# Tuning a minibinder against a head-to-tail stopper

The target is a head-to-tail stopper, a protein from the neck of a bacteriophage. Its binding site combines a largely hydrophobic stretch of strands with neighboring loops, one of which carries an exposed leucine between two charged residues.

Target sequence: MSEFTLGQRVRFTTHLRRGWDGEGNGRGSGKAWLPVPVFSKRTPPREGIIVGKRTLSNGWYAYGTYEDPGIYTPKEHFTAWMVVTDLRSAPVHVLPEHITPLEES

Starting design, a helical minibinder of 65 residues: SREEIQEIYRQTIEEYAKENPGASAEEIRKQGEMAAIAFLLSDKGPERFDWRLVKRYLKSILEEQ

Structure prediction before any mutation:
């Protein structure tokens, strides 16, 4: 399990987005954090700064009715790191296995 | 200190621009901002860290130049 420190310079290859995991039925759907690539054909993998750590969850969202609101039930928890690239963008969440230290020479 | 952060930002953007003549203004600015963030966070320690406050502070002092 990788550990990072606040302010550490890193390279990262994905970030997490919130979405549906493709499992579901008429009563609910799986709701998950899904990795997507952050680099493009024109740029190398992103560089950023560690600014925090969060415990996130994937789980089940049971649809609501007119009488009852929808309910999310966490099923698994995991750690993601918060990474920023500048002062204008919100931090993104990144899985530890998609982060490597950026070595200073 | 505020002055140290401003100096690190300025030095970083100048050095990066020299070493990367094709870099866009946005790329150069991001490098300076990352250096300022890294310096501030490495210097202080994380006892009552709040990224929103840190972001607001850094934006304020870096825009004064």
């Amino acid at each position: 399990m990788s550990e990072f420190t606040l302010g550490q310079r890193v390279r990262f290859t994905t970030h997490l987005r919130r979405g549906w995991d493709g499992e579901g039925n008429g009563r609910g759907s799986g709701k998950a954090w899904l990795p997507v690539p952050v680099f493009s054909k024109r740029t190398p993998p992103r560089e950023g700064i560690i600014v925090g750590k969060r415990t996130l969850s994937n789980g089940w969202y049971a649809y609501g009715t007119y009488e009852d609101p929808g309910i999310y039930t966490p099923k698994e928890h995991f750690t993601a790191w918060m990474v920023v690239t500048d002062l204008r963008s919100a931090p993104v969440h990144v899985l530890p296995e998609h982060i490597t230290p950026l070595e200073e020479s | 200190s505020r002055e140290e952060i401003q100096e690190i930002y300025r030095q970083t953007i100048e050095e990066y621009a020299k070493e990367n003549p094709g870099a866009s203004a946005e790329e150069i600015r991001k490098q300076g901002e990352m250096a300022a963030i890294a310096f501030l966070l490495s210097d202080k320690g994380p006892e009552r860290f709040d990224w929103r406050l840190v972001k607001r502070y850094l934006k304020s002092i870096l825009e004064e130049q």

Every structure and binding change here is a computational prediction, unconfirmed by measurement. Each mutant is built on, and compared with, the best design so far, called the current lead. Mutations are always in the binder.

## Arg29 to Ser, Trp51 to Phe

Arg29, on helix 2, sits near the target's like-charged Arg88. Trp51, on helix 3, rests against target Val51, Val84, Leu87 and Pro91.

This variant is predicted to be a weaker binder than the starting design. Ser29 removes the like-charge pairing, but Phe51 no longer reaches target Leu87, suggesting that the larger ring fills this hydrophobic patch better.

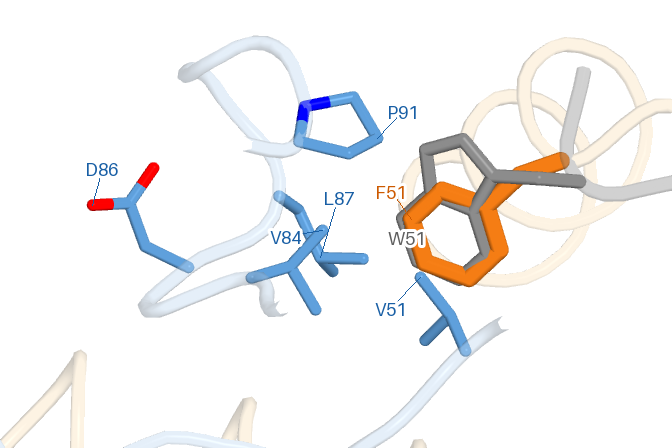
Trp51 to Phe near target Val51, Val84, Leu87 and Pro91, with the old side chain gray, the new one orange and target residues blue. In every panel, a dashed line is a polar contact in that particular model; some don't hold up in repeat predictions, and the text doesn't count them.

## Ala35 to Gly, Ala38 to Leu

On helix 2, Ala35 grazes target Arg9, and Ala38 grazes target Gly7 and Ile49.

For this pair, predicted binding is lower. Leu38 meets target Arg9 and Ile49, but the binder's Met34 and Leu41 lose contacts. Leucine may crowd the interface, and flexible glycine may loosen the helix.

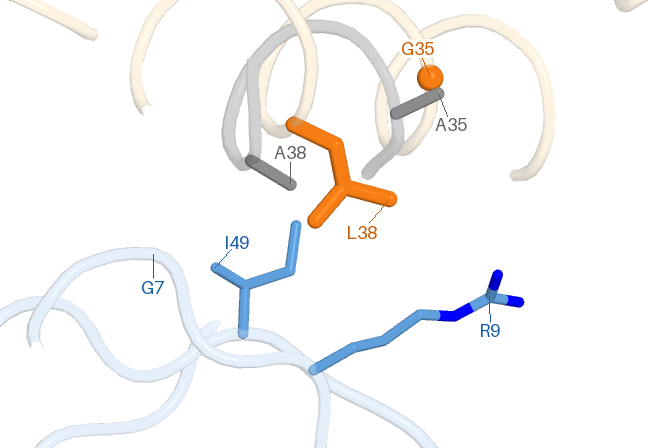
Ala38 to Leu and Ala35 to Gly beside target Gly7, Arg9 and Ile49.

## Lys30 to Ala, Lys55 to Arg

Lys30, on helix 2, forms a salt bridge with target Asp86 but lies near positively charged target Arg46. Lys55, on helix 3, leans on target Leu87.

Judged against the current lead, the pair confers improved binding in the model, and both mutations carry forward. Arg55 hydrogen-bonds to the backbone of target Leu87, and the binder's Glu33 gains a salt bridge with target Arg88. These gains, plus relief of repulsion, may outweigh the bridge that Ala30 gives up.

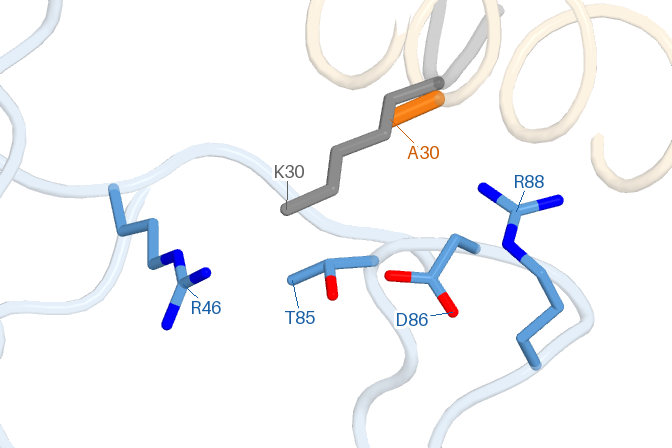
Lys30 to Ala near target Arg46, Thr85, Asp86 and Arg88.

## Met34 to Pro, Leu58 to Trp

Met34, on helix 2, lies across target Glu47, Gly48, Ile49 and Thr85. Leu58, on helix 3, touches target Leu87.

This mutant is predicted to be a far weaker binder, with no reliable bound arrangement. Proline probably disrupts the helix, though bulky tryptophan could also interfere.

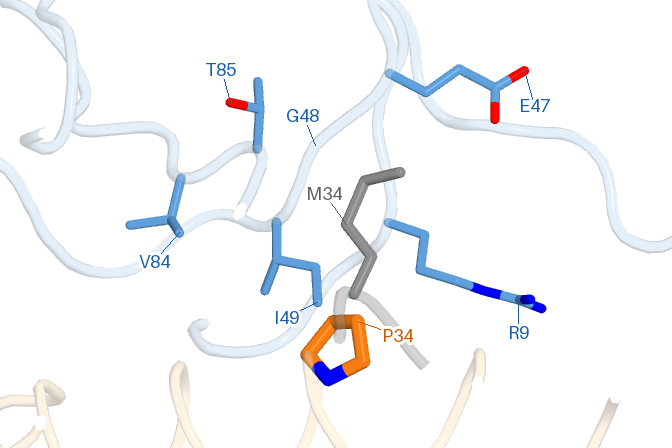
Met34 to Pro near target Glu47, Gly48, Ile49 and Thr85.

## Glu33 to Asp, Lys59 to Arg

Glu33, on helix 2, touches target Asp86 and Leu87, hydrogen-bonds to the latter's backbone and pairs with target Arg88. Lys59, on helix 3, also touches target Leu87.

Computed binding holds steady, and the lead stays. Asp33 loses the salt bridge but keeps the hydrogen bond, while Arg59 still meets target Leu87. The bridge appears dispensable.

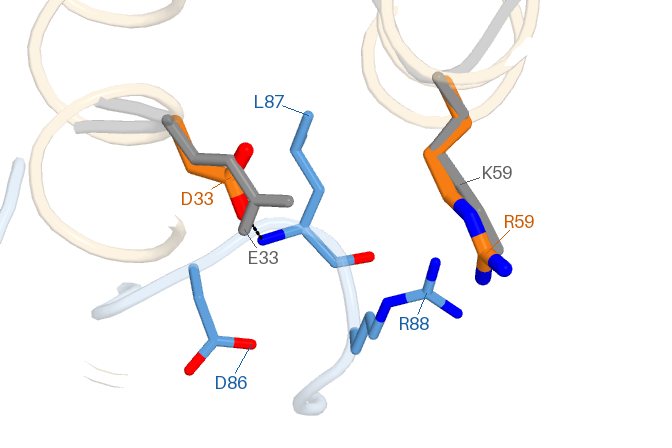
Glu33 to Asp and Lys59 to Arg around target Asp86, Leu87 and Arg88.

## Ala30 to Asn, Met34 to Trp

Ala30 only brushes target Thr85, Asp86 and Arg88, while Met34 covers the target's Glu47 to Ile49 and Thr85.

Against the current lead, these mutations greatly diminish predicted binding. Asn30 hydrogen-bonds to target Arg88 and Trp34 to the backbone of target Thr85, yet the binder's Glu33 leaves target Asp86. The added bulk may disturb the helix's fit, though the contacts hardly explain so large a drop.

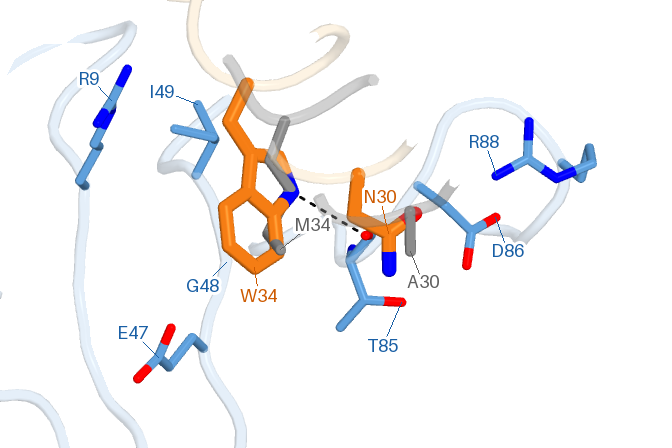
Met34 to Trp and Ala30 to Asn near target Ile49, Thr85, Asp86 and Arg88.

## Ala38 to Ile, Leu41 to Trp

Ala38 lightly touches target Gly7, Arg9 and Ile49. Leu41, a helical turn away, sits against target Leu6 and Gly7.

The variant is expected to bind far more weakly than the current lead. Ile38 presses on target Arg9 and Ile49, and Trp41 reaches target Val51, but the binder's Met34 and Arg55 each lose a contact. Two larger side chains may prop the helix away from the surface.

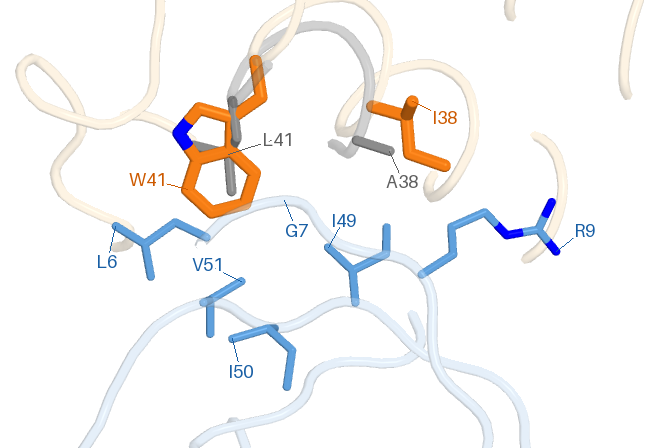
Leu41 to Trp and Ala38 to Ile facing target Leu6, Gly7, Arg9, Ile49 and Val51.

## Glu33 to Ile, Phe49 to Tyr

Glu33 makes polar contacts with target Leu87 and Arg88. Phe49, in the binder's loop between helices 2 and 3, lies on target Leu6 and Val51.

Modelled binding is lower for this pair. Tyr49 gains a hydrogen bond to the backbone of target Val51, but nonpolar Ile33 forfeits both its hydrogen bond and its salt bridge, plausibly the greater cost.

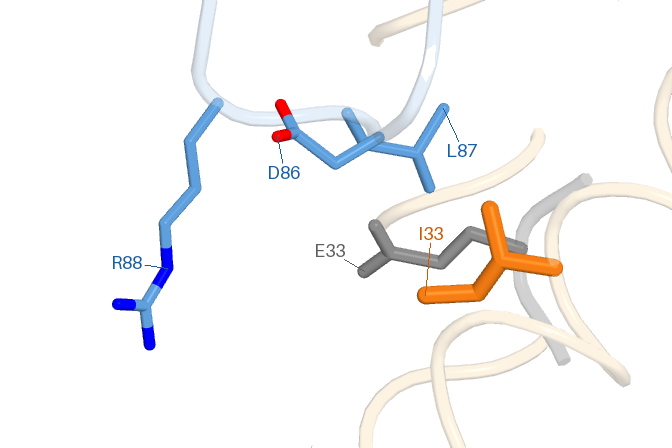
Glu33 to Ile beside target Asp86, Leu87 and Arg88.

## Glu33 to Arg, Lys59 to Glu

These mutations reverse two charges around target Leu87, which both Glu33 and Lys59 touch.

Relative to the current lead, predicted binding falls sharply. Arg33 forms a salt bridge with target Asp86 but loses the backbone hydrogen bond, and Glu59 still touches target Leu87. Pairing opposite charges seems a poor substitute for that bond, although Glu59 may share the blame.

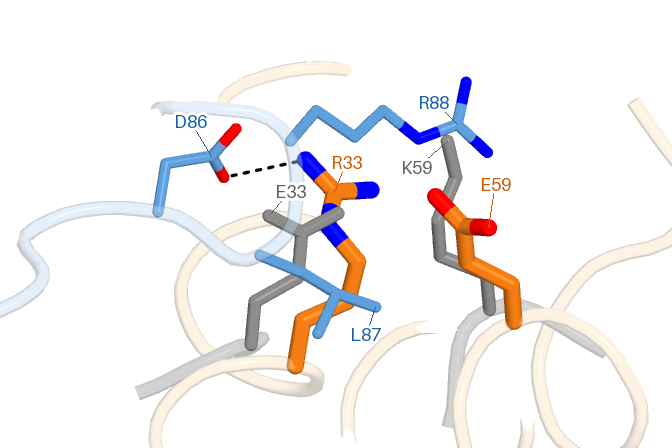
Glu33 to Arg and Lys59 to Glu around target Asp86, Leu87 and Arg88.

## Ser42 to Arg, Lys59 to Leu

Ser42, on helix 2, has no lasting contact with the target. Lys59 rests on target Leu87.

This mutant is predicted to be a stronger binder and becomes the current lead. Leu59 plausibly offers target Leu87 a better hydrophobic partner. However, Arg42 makes no stable contact and the binder's Glu33 loses its salt bridge, so the contacts leave the gain partly unexplained.

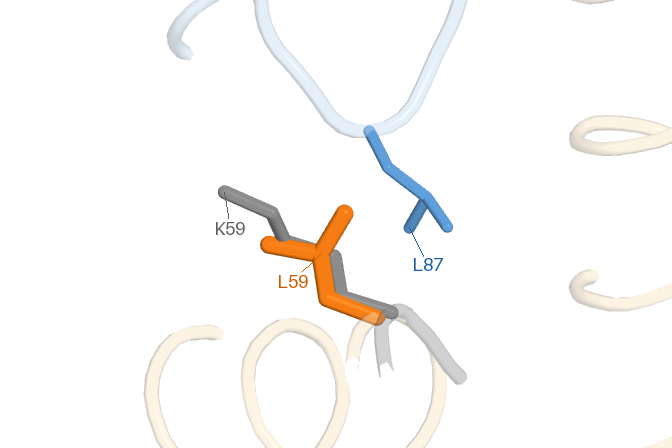
Lys59 to Leu next to target Leu87.

## Ala38 to Ser, Arg48 to His

Ala38 skims target Gly7 and Ile49, while Arg48, in the loop, stays clear of the target.

Predicted binding is essentially unchanged, so neither mutation is kept. Ser38 hydrogen-bonds to the backbone of target Gly7, and His48 remains out of contact. Serine is probably small enough for this spot.

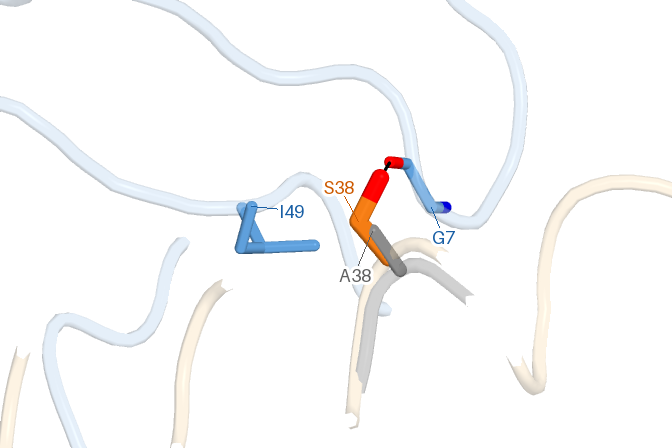
Ala38 to Ser near target Gly7 and Ile49.

## Glu33 to Val, Trp51 to Gln

Glu33 hydrogen-bonds to target Leu87, and Trp51 covers target Val51, Val84, Leu87 and Pro91.

Judged against the current lead, the pair confers much poorer computed binding, and no dependable complex emerges. Valine cannot make that side-chain hydrogen bond, and polar glutamine likely covers the hydrophobic patch poorly.

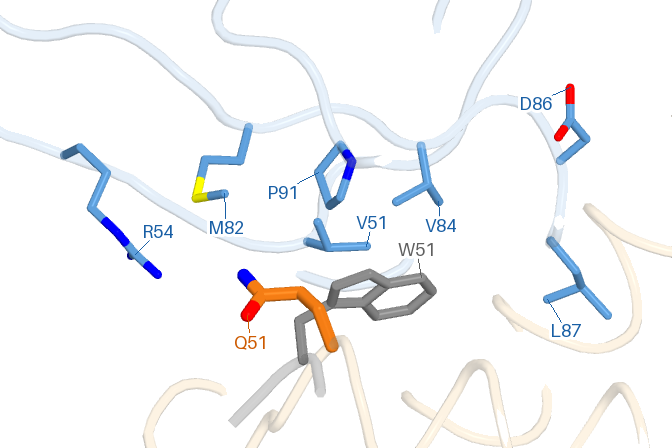
Trp51 to Gln near target Val51, Val84, Leu87 and Pro91.

## Leu41 to Met, Phe49 to Ser

Both original residues touch target Leu6, with Leu41 also on target Gly7 and Phe49 on target Val51.

In predicted binding, this variant is about level with the current lead, which stays. Ser49 scarcely reaches target Leu6, but Met41 touches both target Leu6 and Val51, perhaps making up for the missing ring.

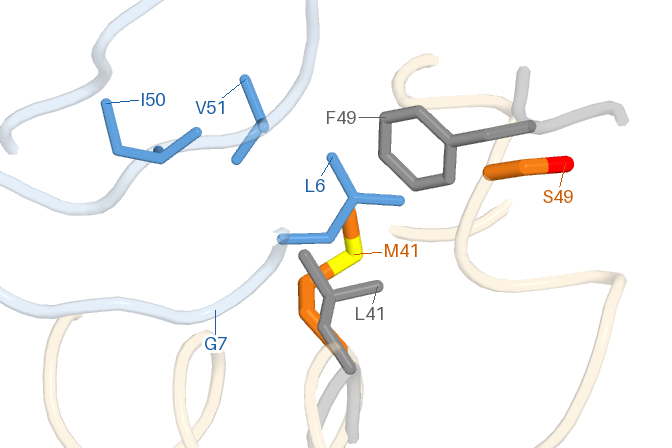
Leu41 to Met and Phe49 to Ser near target Leu6, Gly7 and Val51.

## Phe49 to Leu, Leu58 to Ile

Phe49 contacts target Leu6 and Val51, and Leu58 contacts target Leu87.

Modelled binding is steady, and the lead is retained. Both replacements keep the same partners, suggesting that these positions accept similar hydrophobic side chains.

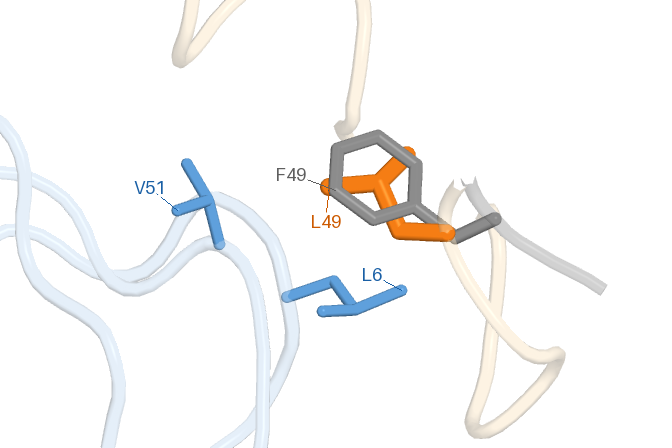
Phe49 to Leu against target Leu6 and Val51.

## Leu41 to Gln, Arg55 to Glu

Leu41 lies on target Leu6 and Gly7, while Arg55 hydrogen-bonds to the backbone of target Leu87.

These mutations are predicted to diminish binding greatly. Gln41 keeps its neighbors but puts a polar group on a greasy surface. Glu55 loses the hydrogen bond, probably because it cannot donate one as arginine does.

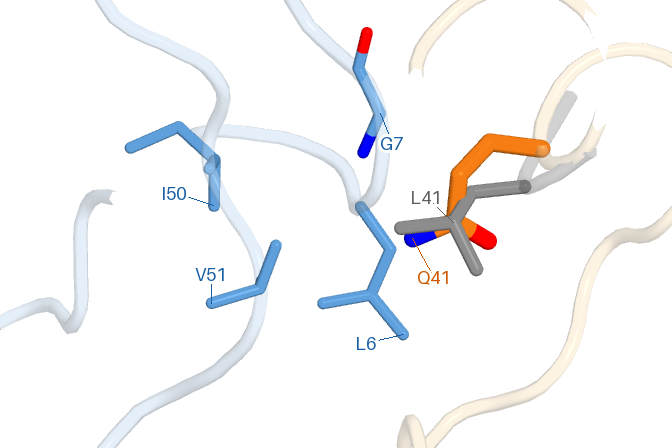
Leu41 to Gln near target Leu6, Gly7 and Val51.

## Pro46 to Phe, Phe49 to Tyr

In the binder's loop, Pro46 just grazes target Leu6, and Phe49 sits on target Leu6 and Val51.

The variant is predicted to bind more strongly and takes over as the current lead. Phe46 spreads across target Leu6, Ile50, Gly52, Lys53 and Trp81. Tyr49 keeps the old contacts and hydrogen-bonds to the backbone of target Val51. Burying more surface likely helps, though the two contributions cannot be separated.

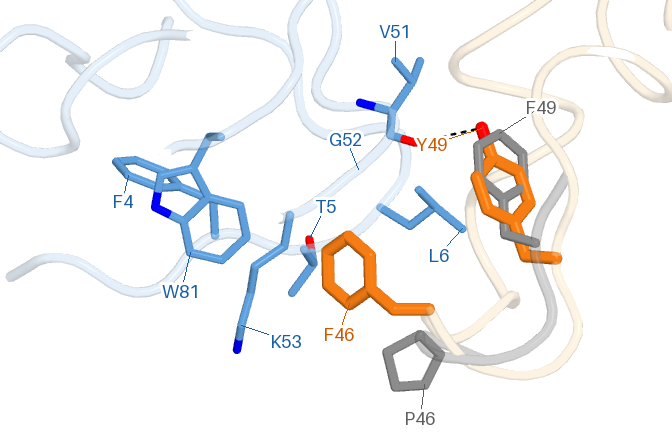
Pro46 to Phe and Phe49 to Tyr near target Leu6, Val51, Gly52, Lys53 and Trp81.

## Leu41 to Pro, Phe46 to Thr

Leu41 touches target Leu6 and Gly7, and Phe46 fills the patch between target Leu6 and Trp81.

For this pair, expected binding is lower. Pro41 falls out of contact, Thr46 reaches only target Leu6, and the binder's Tyr49 loses its hydrogen bond. New backbone hydrogen bonds to target Leu6 and Lys53 apparently cannot replace the lost packing.

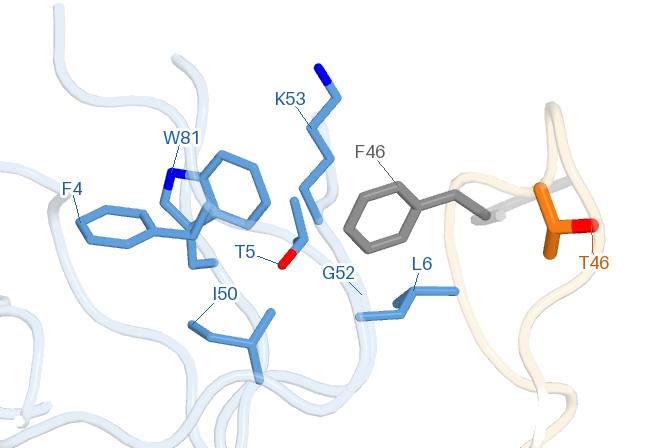
Phe46 to Thr near target Leu6, Ile50, Lys53 and Trp81.

## Gln31 to Phe, Glu33 to Gln

Gln31, on helix 2, brushes target Glu47. Glu33 sits near like-charged target Asp86 and hydrogen-bonds to target Leu87.

Against the current lead, the pair confers no clear change in predicted binding and is not kept. Phe31 settles on target Glu47, and Gln33 preserves the hydrogen bond, which seems to matter more than the charge.

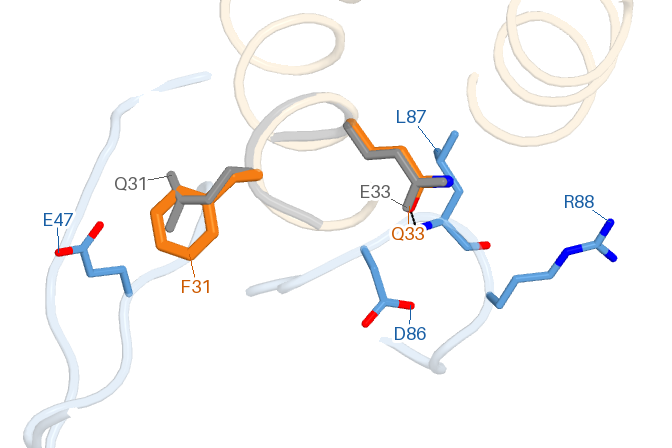
Glu33 to Gln and Gln31 to Phe near target Glu47, Asp86, Leu87 and Arg88.

## What this target wants

The best design combines Lys30 to Ala, Ser42 to Arg, Pro46 to Phe, Phe49 to Tyr, Lys55 to Arg and Lys59 to Leu. It has a confidently modelled interface and is predicted to bind far better than the starting design.

Final sequence: SREEIQEIYRQTIEEYAKENPGASAEEIRAQGEMAAIAFLLRDKGFERYDWRLVRRYLLSILEEQ

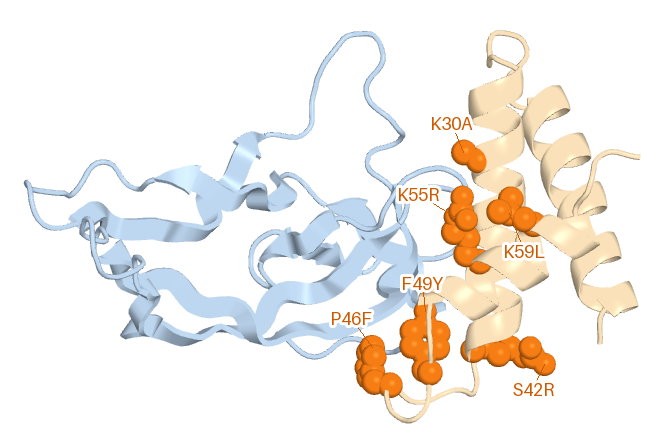
The final complex, with the target pale blue, the binder pale orange and side chains that differ from the start as orange spheres.

The predictions favor hydrophobic coverage of two regions, though paired mutations make each position's role an inference. Around target Leu87, the binder uses Ile37, a large aromatic at 51 and medium aliphatic side chains at 58 and 59, with Met34 on the adjoining strand. Around target Leu6, it does best with leucine or methionine at 41, phenylalanine at 46 and tyrosine at 49, although 49 tolerates alternatives.

Hydrogen bonds to the target's backbone look more useful than salt bridges. Glutamate, aspartate or glutamine at binder position 33, and arginine at 55, all reach the backbone of target Leu87.

The predictions argue for keeping binder positions 30 and 38 small. They also argue against proline within helix 2, tryptophan at 34 or 41, glutamine at 41 or 51, and charge reversal at 33 or 55.